The site on Ring-h2 finger protein atl54, from Quercus suber, is mostly loop, and it mixes greasy side chains with histidines, arginines and a glutamate. An antibody has to cover the hydrophobic patches while finding partners for the polar groups it buries. All structures and interface effects here are computed, not measured.

Target sequence: MKNQPELEEHNAELPHNHDHQPHAPMPELPQREFHAGEATTDCPVCLEELVEGESLVELPTCLHAFHPACIETWLTRNHASCPVCRLHIELQVDNVV

Starting Fv: VH: EVQLVQSGAEVKKPGASVKVSCKASGYTFTEYIMYWVRQAPGQGLEWIGEIAPKEGYRNFNEKFKSRATLTVDTSTSTAYLELSSLRSEDTAVYYCARDSLEKYWGQGTLVTVSS VL: DIQMTQSPSSLSASVGDRVTITCKASQNVITFLAWFQQKPGKAPKGLIYSGTSLQSGVPSRFSGSGSGTDFTLTISSLQPEDFATYYCQQTFSTPWTFGQGTKVEIK

This is the structural model for those sequences.
């Protein structure tokens, strides 16, 4: 991924594999609420404590959970992989968003 | 056992291209991003870029973006780096590595660019 | 780009010594840092991932600590086979960047 807000996305494309490079901005991922008693107590990206009732994003394959803003920032910086386990994430997003 | 086995050494002239292969075994090839790193003689390590084998997502170090091509063949679990418009400063050992918690590296491919 | 600075650039130590190598990131990388060992003519070999986790098959004399911007690799009792160059790498933001390396020489 990474696309590439702006920048870099869709610049003067060169003859190969750069043509698609920044993917479109990530769409909103599925969210759920955090409830006290869950095994995970901190967001793995920011290391801040999770608070009862706040929204979390679970990644579709590994089910690791994060604050929405944290995982969105992570994915837009460069990665299609889970910050916790590095499993590749094929997002449902397409470039129509 | 995870293994990444790379193609053999290459000698090229300036202006040519080189294509290095990296065959993966011991894991599901499409589950992890593959990245490429090079090391010039006596120097440190430099990340070139990465590719997700499942859908072809790619991301590059801007330094290489205009000359580097990353591809995969999922039927043979093989990743490829092609670097074009070679210069003498591209002389280096090129490594593939799996983007995973535990890091696994190929054995390296020496590419020598000389007149 | 996040710059990684290792200290020292080289050191000499005796078998049995405790060796520490530090790595400083120019930005907060949280725990997204790995350590590698590279012997002459060989590919890098993973030692530590996620700042502190020992990779399978790596001797327990190796350990990692730290988070944020300051990380340390420790070899608790240096062995003859540990002479090598050690690199840190951040995996928080592309381009992935490496420290310049620390060469450990055995006296």
């Amino acid at each position: 991924m990474k696309n590439q807000p702006e920048l870099e996305e869709h610049n003067a494309e060169l003859p190969h594999n750069h043509d698609h490079q920044p993917h479109a901005p990530m769409p909103e991922l599925p969210q759920r609420e955090f409830h006290a008693g869950e095994a995970t107590t901190d967001c793995p990206v920011c290391l801040e404590e999770l608070v009862e009732g706040e929204s979390l994003v679970e990644l579709p394959t590994c089910l690791h959970a994060f604050h929405p803003a944290c995982i969105e920032t992570w994915l837009t910086r460069n990665h299609a992989s889970c910050p916790v386990c590095r499993l590749h994430i094929e997002l449902q997003v397409d470039n129509v968003v | 056992e995870v293994q990444l086995v790379q193609s053999g050494a290459e000698v090229k002239k300036p202006g040519a291209s080189v294509k290095v292969s990296c065959k993966a075994s011991g894991y599901t090839f499409t589950e992890y991003i593959m990245y490429w790193v090079r090391q010039a003689p006596g120097q440190g390590l430099e990340w070139i870029g990465e590719i997700a084998p499942k859908e072809g997502y790619r991301n590059f170090n801007e330094k290489f973006k205009s000359r580097a091509t990353l591809t995969v063949d999922t039927s043979t679990s093989t990743a490829y780096l092609e670097l074009s418009s070679l210069r003498s400063e591209d002389t280096a050992v090129y490594y593939c590595a799996r983007d995973s918690l535990e890091k696994y590296w190929g054995q390296g491919t020496l590419v020598t660019v000389s007149s | 780009d996040i710059q990684m600075t290792q200290s020292p650039s080289s050191l000499s130590a005796s078998v049995g010594d405790r060796v520490t190598i530090t790595c400083k990131a120019s930005q907060n990388v949280i725990t997204f840092l790995a350590w590698f060992q590279q012997k002459p003519g060989k590919a890098p070999k993973g030692l530590i991932y996620s700042g502190t986790s020992l990779q399978s098959g790596v001797p327990s004399r190796f350990s990692g600590s730290g988070s944020g911007t300051d990380f340390t690799l420790t070899i608790s009792s240096l062995q003859p086979e540990d002479f090598a160059t050690y690199y840190c790498q951040q995996t928080f933001s592309t381009p992935w960047t490496f420290g310049q390396g620390t060469k450990v020489e055995i006296k």

Numbering is sequential along each chain, and antibody residues are marked heavy or light. Each design mutates the template, meaning the best Fv so far.

## Design 1: heavy 55 and 59, light 32

With heavy Glu55Asp, heavy Asn59Lys and light Phe32Ser, predicted affinity is lower than the template's. Heavy Glu55 normally hydrogen-bonds to target His88, light Phe32 rests on target Trp74 and Pro83, and heavy Asn59 only grazes the target. The variant has no reliable pose, but a shorter acid and a missing ring are both plausible costs.

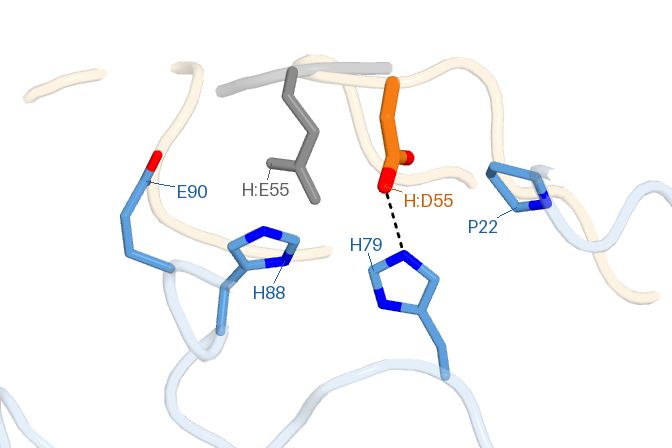
Heavy Glu55Asp near target His88 and Glu90, with the old side chain gray, the new one orange and target residues blue. Only one of the repeated predictions is pictured each time, with dashes for its possible hydrogen bonds; a bond that most other predictions lack is treated as absent in the text.

## Design 2: heavy 57 and 101

For heavy Tyr57Leu with heavy Leu101Ser, the prediction is reduced binding. Leucine cannot make the tyrosine's hydrogen bond to the backbone of target Asn78. In CDR-H3, a small polar serine replaces a leucine lying on target Val84, Cys85 and Arg86. The new pose is uncertain, and either change could matter.

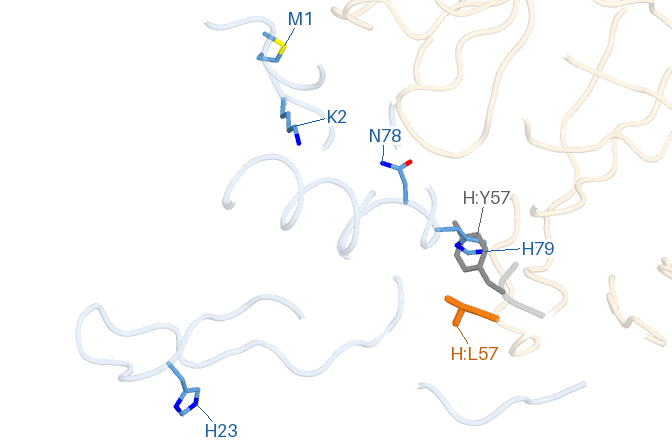
Heavy Tyr57Leu near target His23, Asn78 and His79.

## Design 3: heavy 57, light 93

After heavy Tyr57Asn and light Ser93Tyr, the Fv should bind about as tightly as the template, by prediction. Heavy 57 loses steady contact, while the light-chain tyrosine lies against target Arg77, which serine only brushed. The pose shifts and heavy Ala52 leaves target His88. Gains and losses may cancel, and the template stays.

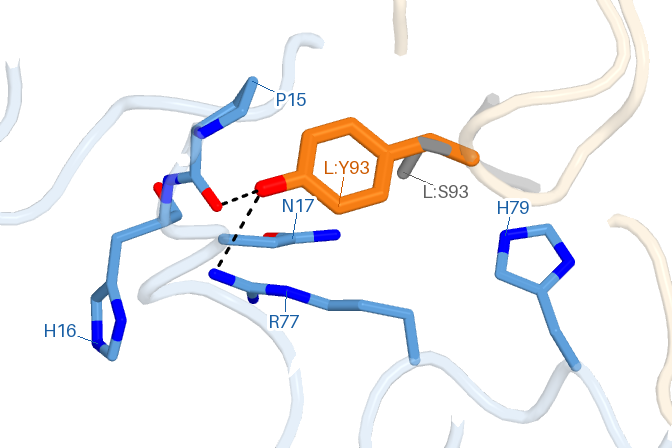
Light Ser93Tyr near target Arg77 and His79, with the old binder overlaid on the new pose.

## Design 4: heavy 32 and 55

Heavy Tyr32Glu plus heavy Glu55Gln gives much lower predicted affinity. Glutamine should ease the like-charge pairing of heavy Glu55 with target Glu90, but the design also removes the CDR-H1 ring covering target Arg86 and Leu87. Glutamate is a poor cover for leucine, although without a dependable pose that explanation is tentative.

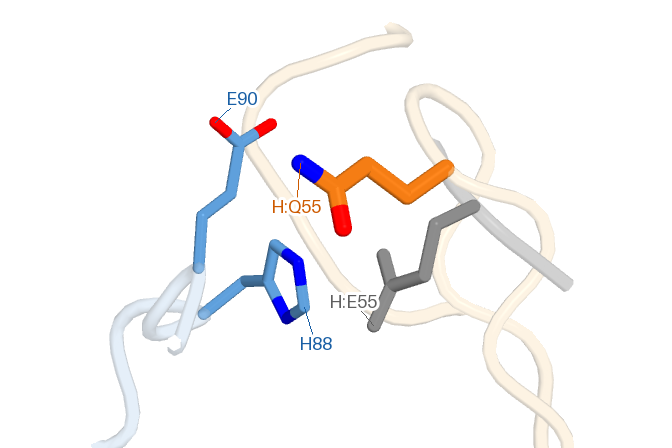
Heavy Glu55Gln beside target His88 and Glu90.

## Design 5: heavy 57 and 58

Heavy Tyr57Phe with heavy Arg58Thr makes little difference to predicted binding. The heavy 57 ring trades its hydrogen bond for nonpolar contact with target Ala24 and Leu91, so the hydroxyl looks dispensable. Heavy 58 loses a marginal touch on target Asn17, and heavy Ala52 again leaves target His88. Neither mutation is kept.

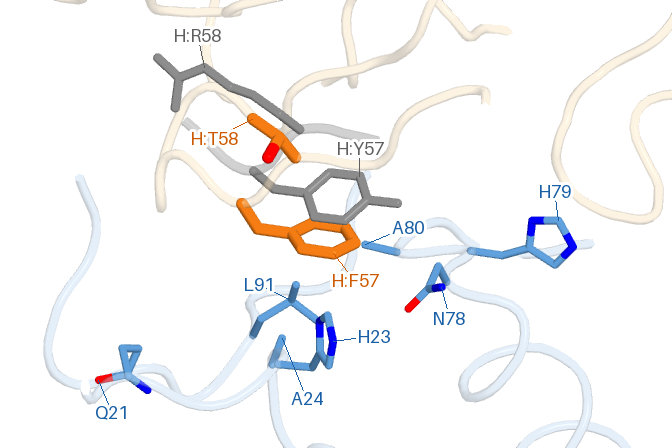
Heavy Tyr57Phe and Arg58Thr near target His23, Ala24, Asn78 and Leu91.

## Design 6: heavy 57 and 101

Following heavy Tyr57Ser and heavy Leu101Pro, the Fv is expected to bind far less tightly. Serine is probably too short to reach target Asn78, and proline changes both the shape and the backbone freedom of the residue facing target Val84 through Arg86. No trustworthy pose emerges to apportion the loss.

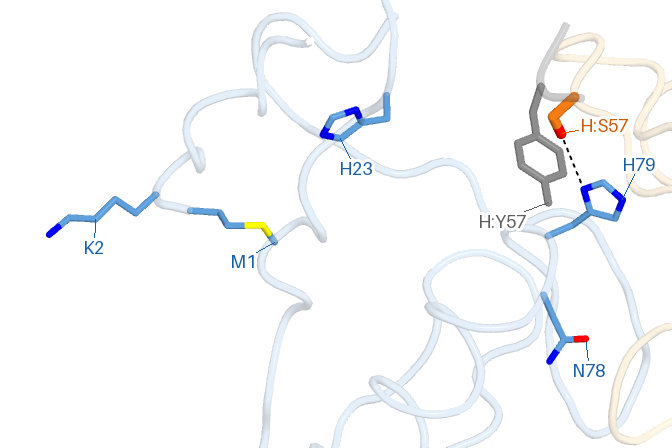
Heavy Tyr57Ser near target His23, Asn78 and His79.

## Design 7: heavy 59, light 32 and 92

The variant with heavy Asn59Gln, light Phe32Ile and light Phe92Arg has much lower computed affinity. Heavy 59 contributes little contact in the template, but both phenylalanines lean on target Trp74. Losing both rings and putting a positive charge near target Arg77 seems costly, though the new arrangement is unresolved.

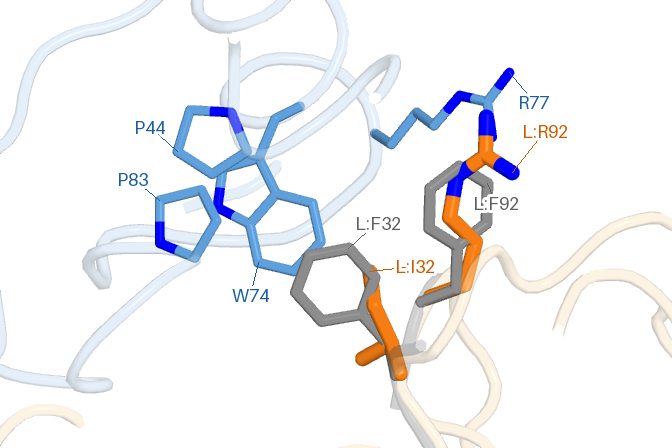
Light Phe92Arg and Phe32Ile, overlaid on the earlier pose, near target Trp74, Arg77 and Pro83.

## Design 8: heavy 59 and 99

For heavy Asn59Ser and heavy Asp99Trp, the predicted call is sharply reduced binding. Heavy Asp99 forms a salt bridge with target Arg86, which a bulky, neutral tryptophan cannot replace. That is a likelier cause than shortening the peripheral heavy 59, but the variant cannot be placed with confidence.

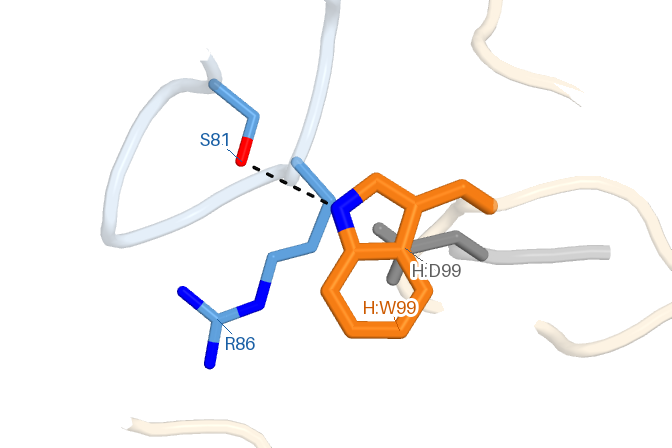
Heavy Asp99Trp near target Ser81 and Arg86.

## Design 9: heavy 32 and 54, light 32

After heavy Tyr32Val, heavy Lys54Asp and light Phe32Val, modelled binding is far weaker. Two broad rings shrink to valines, and the lysine that salt-bridges target Glu90 becomes an acid likely to repel it. The pose is unreliable, and any of the three could contribute.

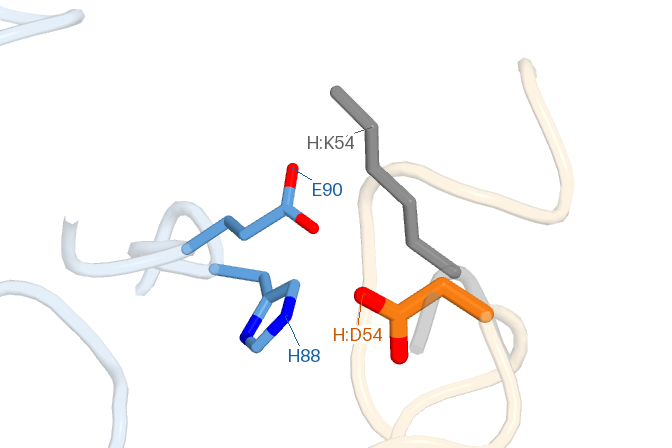
Heavy Lys54Asp, overlaid on the earlier pose, near target His88 and Glu90.

## Design 10: heavy 31, light 94

With heavy Glu31Arg and light Thr94Ser, predicted affinity is similar, so the template stays. The pose shifts, and heavy 31 loses its packing on target Leu87 but keeps its backbone hydrogen bond to target His88. A main-chain contact could explain why charge reversal is tolerated. Light 94 gives up only glancing contacts.

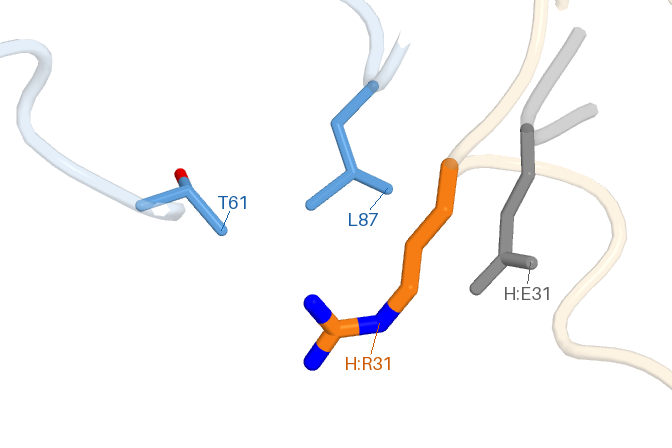
Heavy Glu31Arg near target Thr61 and Leu87.

## Design 11: heavy 32 and 100, light 96

Heavy Tyr32Thr, heavy Ser100Asp and light Trp96Val are predicted to reduce binding greatly. They remove one ring from target Arg86 and Leu87 and another from target His79. An extra acid near that arginine apparently cannot compensate, though no firm pose shows where it sits.

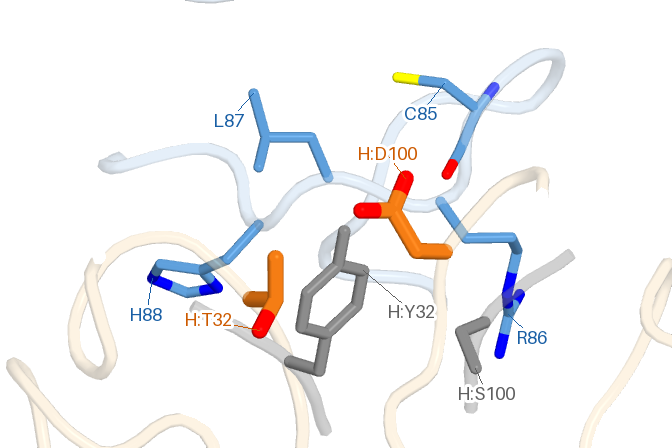
Heavy Tyr32Thr and Ser100Asp near target Cys85, Arg86, Leu87 and His88.

## Design 12: heavy 32, light 32

Following heavy Tyr32Asp and light Phe32Lys, the Fv is expected to bind much less tightly. Charges replace the rings over target Leu87 and target Trp74, and the pose is again doubtful. Every design that replaces either ring has lost ground, although none tests one alone.

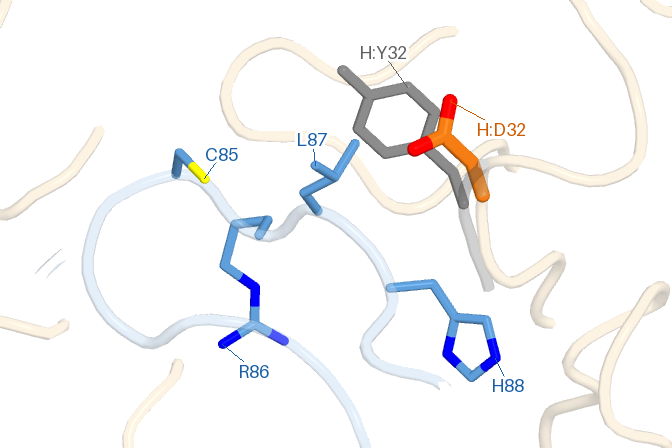
Heavy Tyr32Asp, overlaid on the earlier pose, near target Arg86 and Leu87.

## Design 13: heavy 33 and 101, light 91

The variant with heavy Ile33Tyr, heavy Leu101Pro and light Thr91Asp has higher predicted affinity and becomes the template. Heavy 33 trades contact with target His88 for packing on target His79 and a hydrogen bond to the target Ala80 backbone. Light 91, formerly a glancing contact, now salt-bridges target Arg86. The proline keeps target Cys85 and Arg86 but loses Val84.

The pose shifts, taking heavy Ala52 off target His88, while heavy Glu50 and Asp99 gain hydrogen bonds to target His79. The added polar pairing probably helps, but no mutation is isolated. The same proline appears in design 6, so its companions evidently matter.

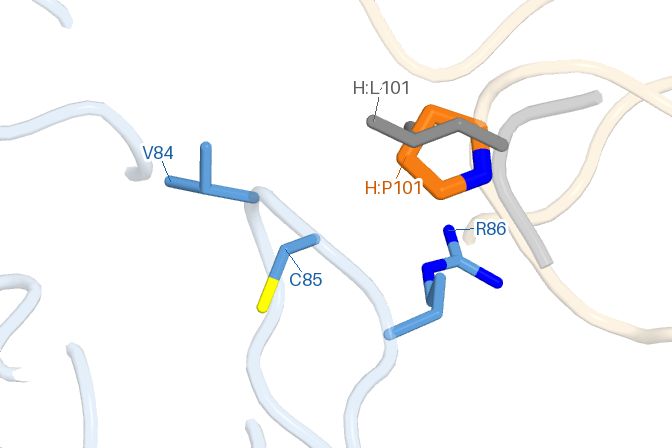
Heavy Leu101Pro beside target Val84, Cys85 and Arg86.

## Design 14: heavy 58, light 94

For heavy Arg58Thr with light Thr94Leu, the prediction is greatly enhanced binding, and both carry forward. Where threonine merely brushed the target, leucine nestles against target Asn78 and His79 and makes a backbone hydrogen bond with target Arg77. Light Asp91 also gains a backbone hydrogen bond to target Asn78. Heavy 58 has no steady contact before or after, so the leucine is the likelier contributor.

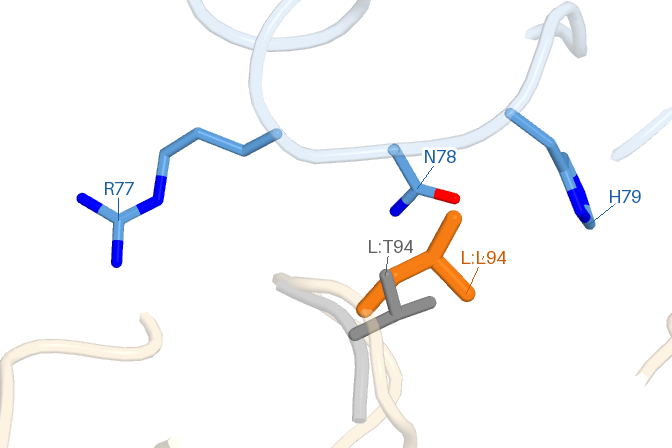
Light Thr94Leu beside target Arg77, Asn78 and His79.

## Design 15: heavy 31 and 100

After heavy Glu31Gly and heavy Ser100Gly, the Fv is predicted to bind more tightly, and both are kept. Heavy 31 drops its packing on target Leu87 but retains the backbone bond to target His88, while heavy 100 remains marginal. The new contacts are elsewhere: heavy Tyr33 with target Ala80, heavy Pro53 with target His88, and a hydrogen bond from light Trp96 to target Asn78. The glycines may let the loops settle closer, but their own contacts don't explain the gain.

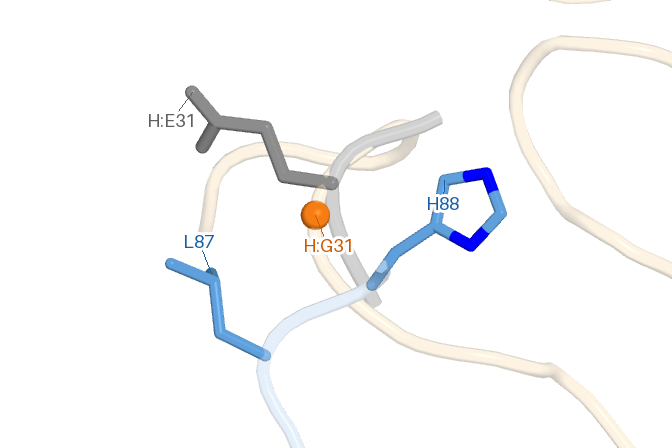
Heavy Glu31Gly near target Leu87 and His88.

## What this target wants

Design 15 is the best overall, with a confidently modelled interface and far better predicted binding than the start. It carries heavy Glu31Gly, Ile33Tyr, Arg58Thr, Ser100Gly and Leu101Pro, plus light Thr91Asp and Thr94Leu.

Final Fv: VH: EVQLVQSGAEVKKPGASVKVSCKASGYTFTGYYMYWVRQAPGQGLEWIGEIAPKEGYTNFNEKFKSRATLTVDTSTSTAYLELSSLRSEDTAVYYCARDGPEKYWGQGTLVTVSS VL: DIQMTQSPSSLSASVGDRVTITCKASQNVITFLAWFQQKPGKAPKGLIYSGTSLQSGVPSRFSGSGSGTDFTLTISSLQPEDFATYYCQQDFSLPWTFGQGTKVEIK

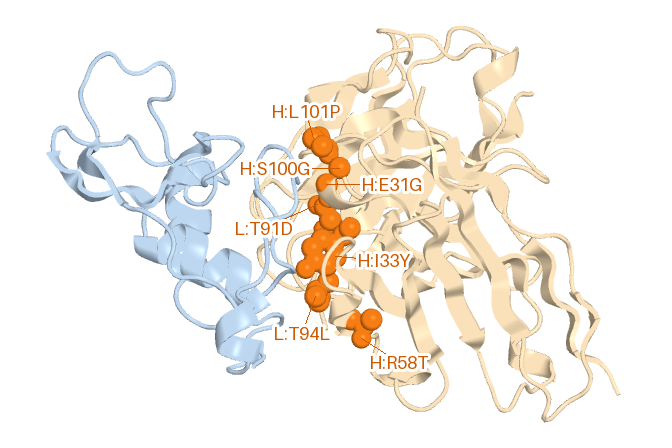
The final complex, with the target pale blue, the binder pale orange and side chains that differ from the start as orange spheres.

The predictions favor aromatic cover, with light Phe32 and Phe92 on target Trp74, heavy Tyr32 on target Arg86 and Leu87, and heavy Tyr33 and light Trp96 on target His79. They favor acids at heavy 99 and light 91 for target Arg86, lysine at heavy 54 for target Glu90, and hydrogen-bonding partners for the target histidines, such as heavy Glu50 for His79 and heavy Glu55 for His88. Leucine suits light 94, beside target Asn78, while heavy 31 seems to need only its backbone.

They argue against stripping those rings, removing the salt bridges, or placing like charges beside target Arg77 and Glu90. Since every design combines mutations, these preferences are inferred from the overall pattern.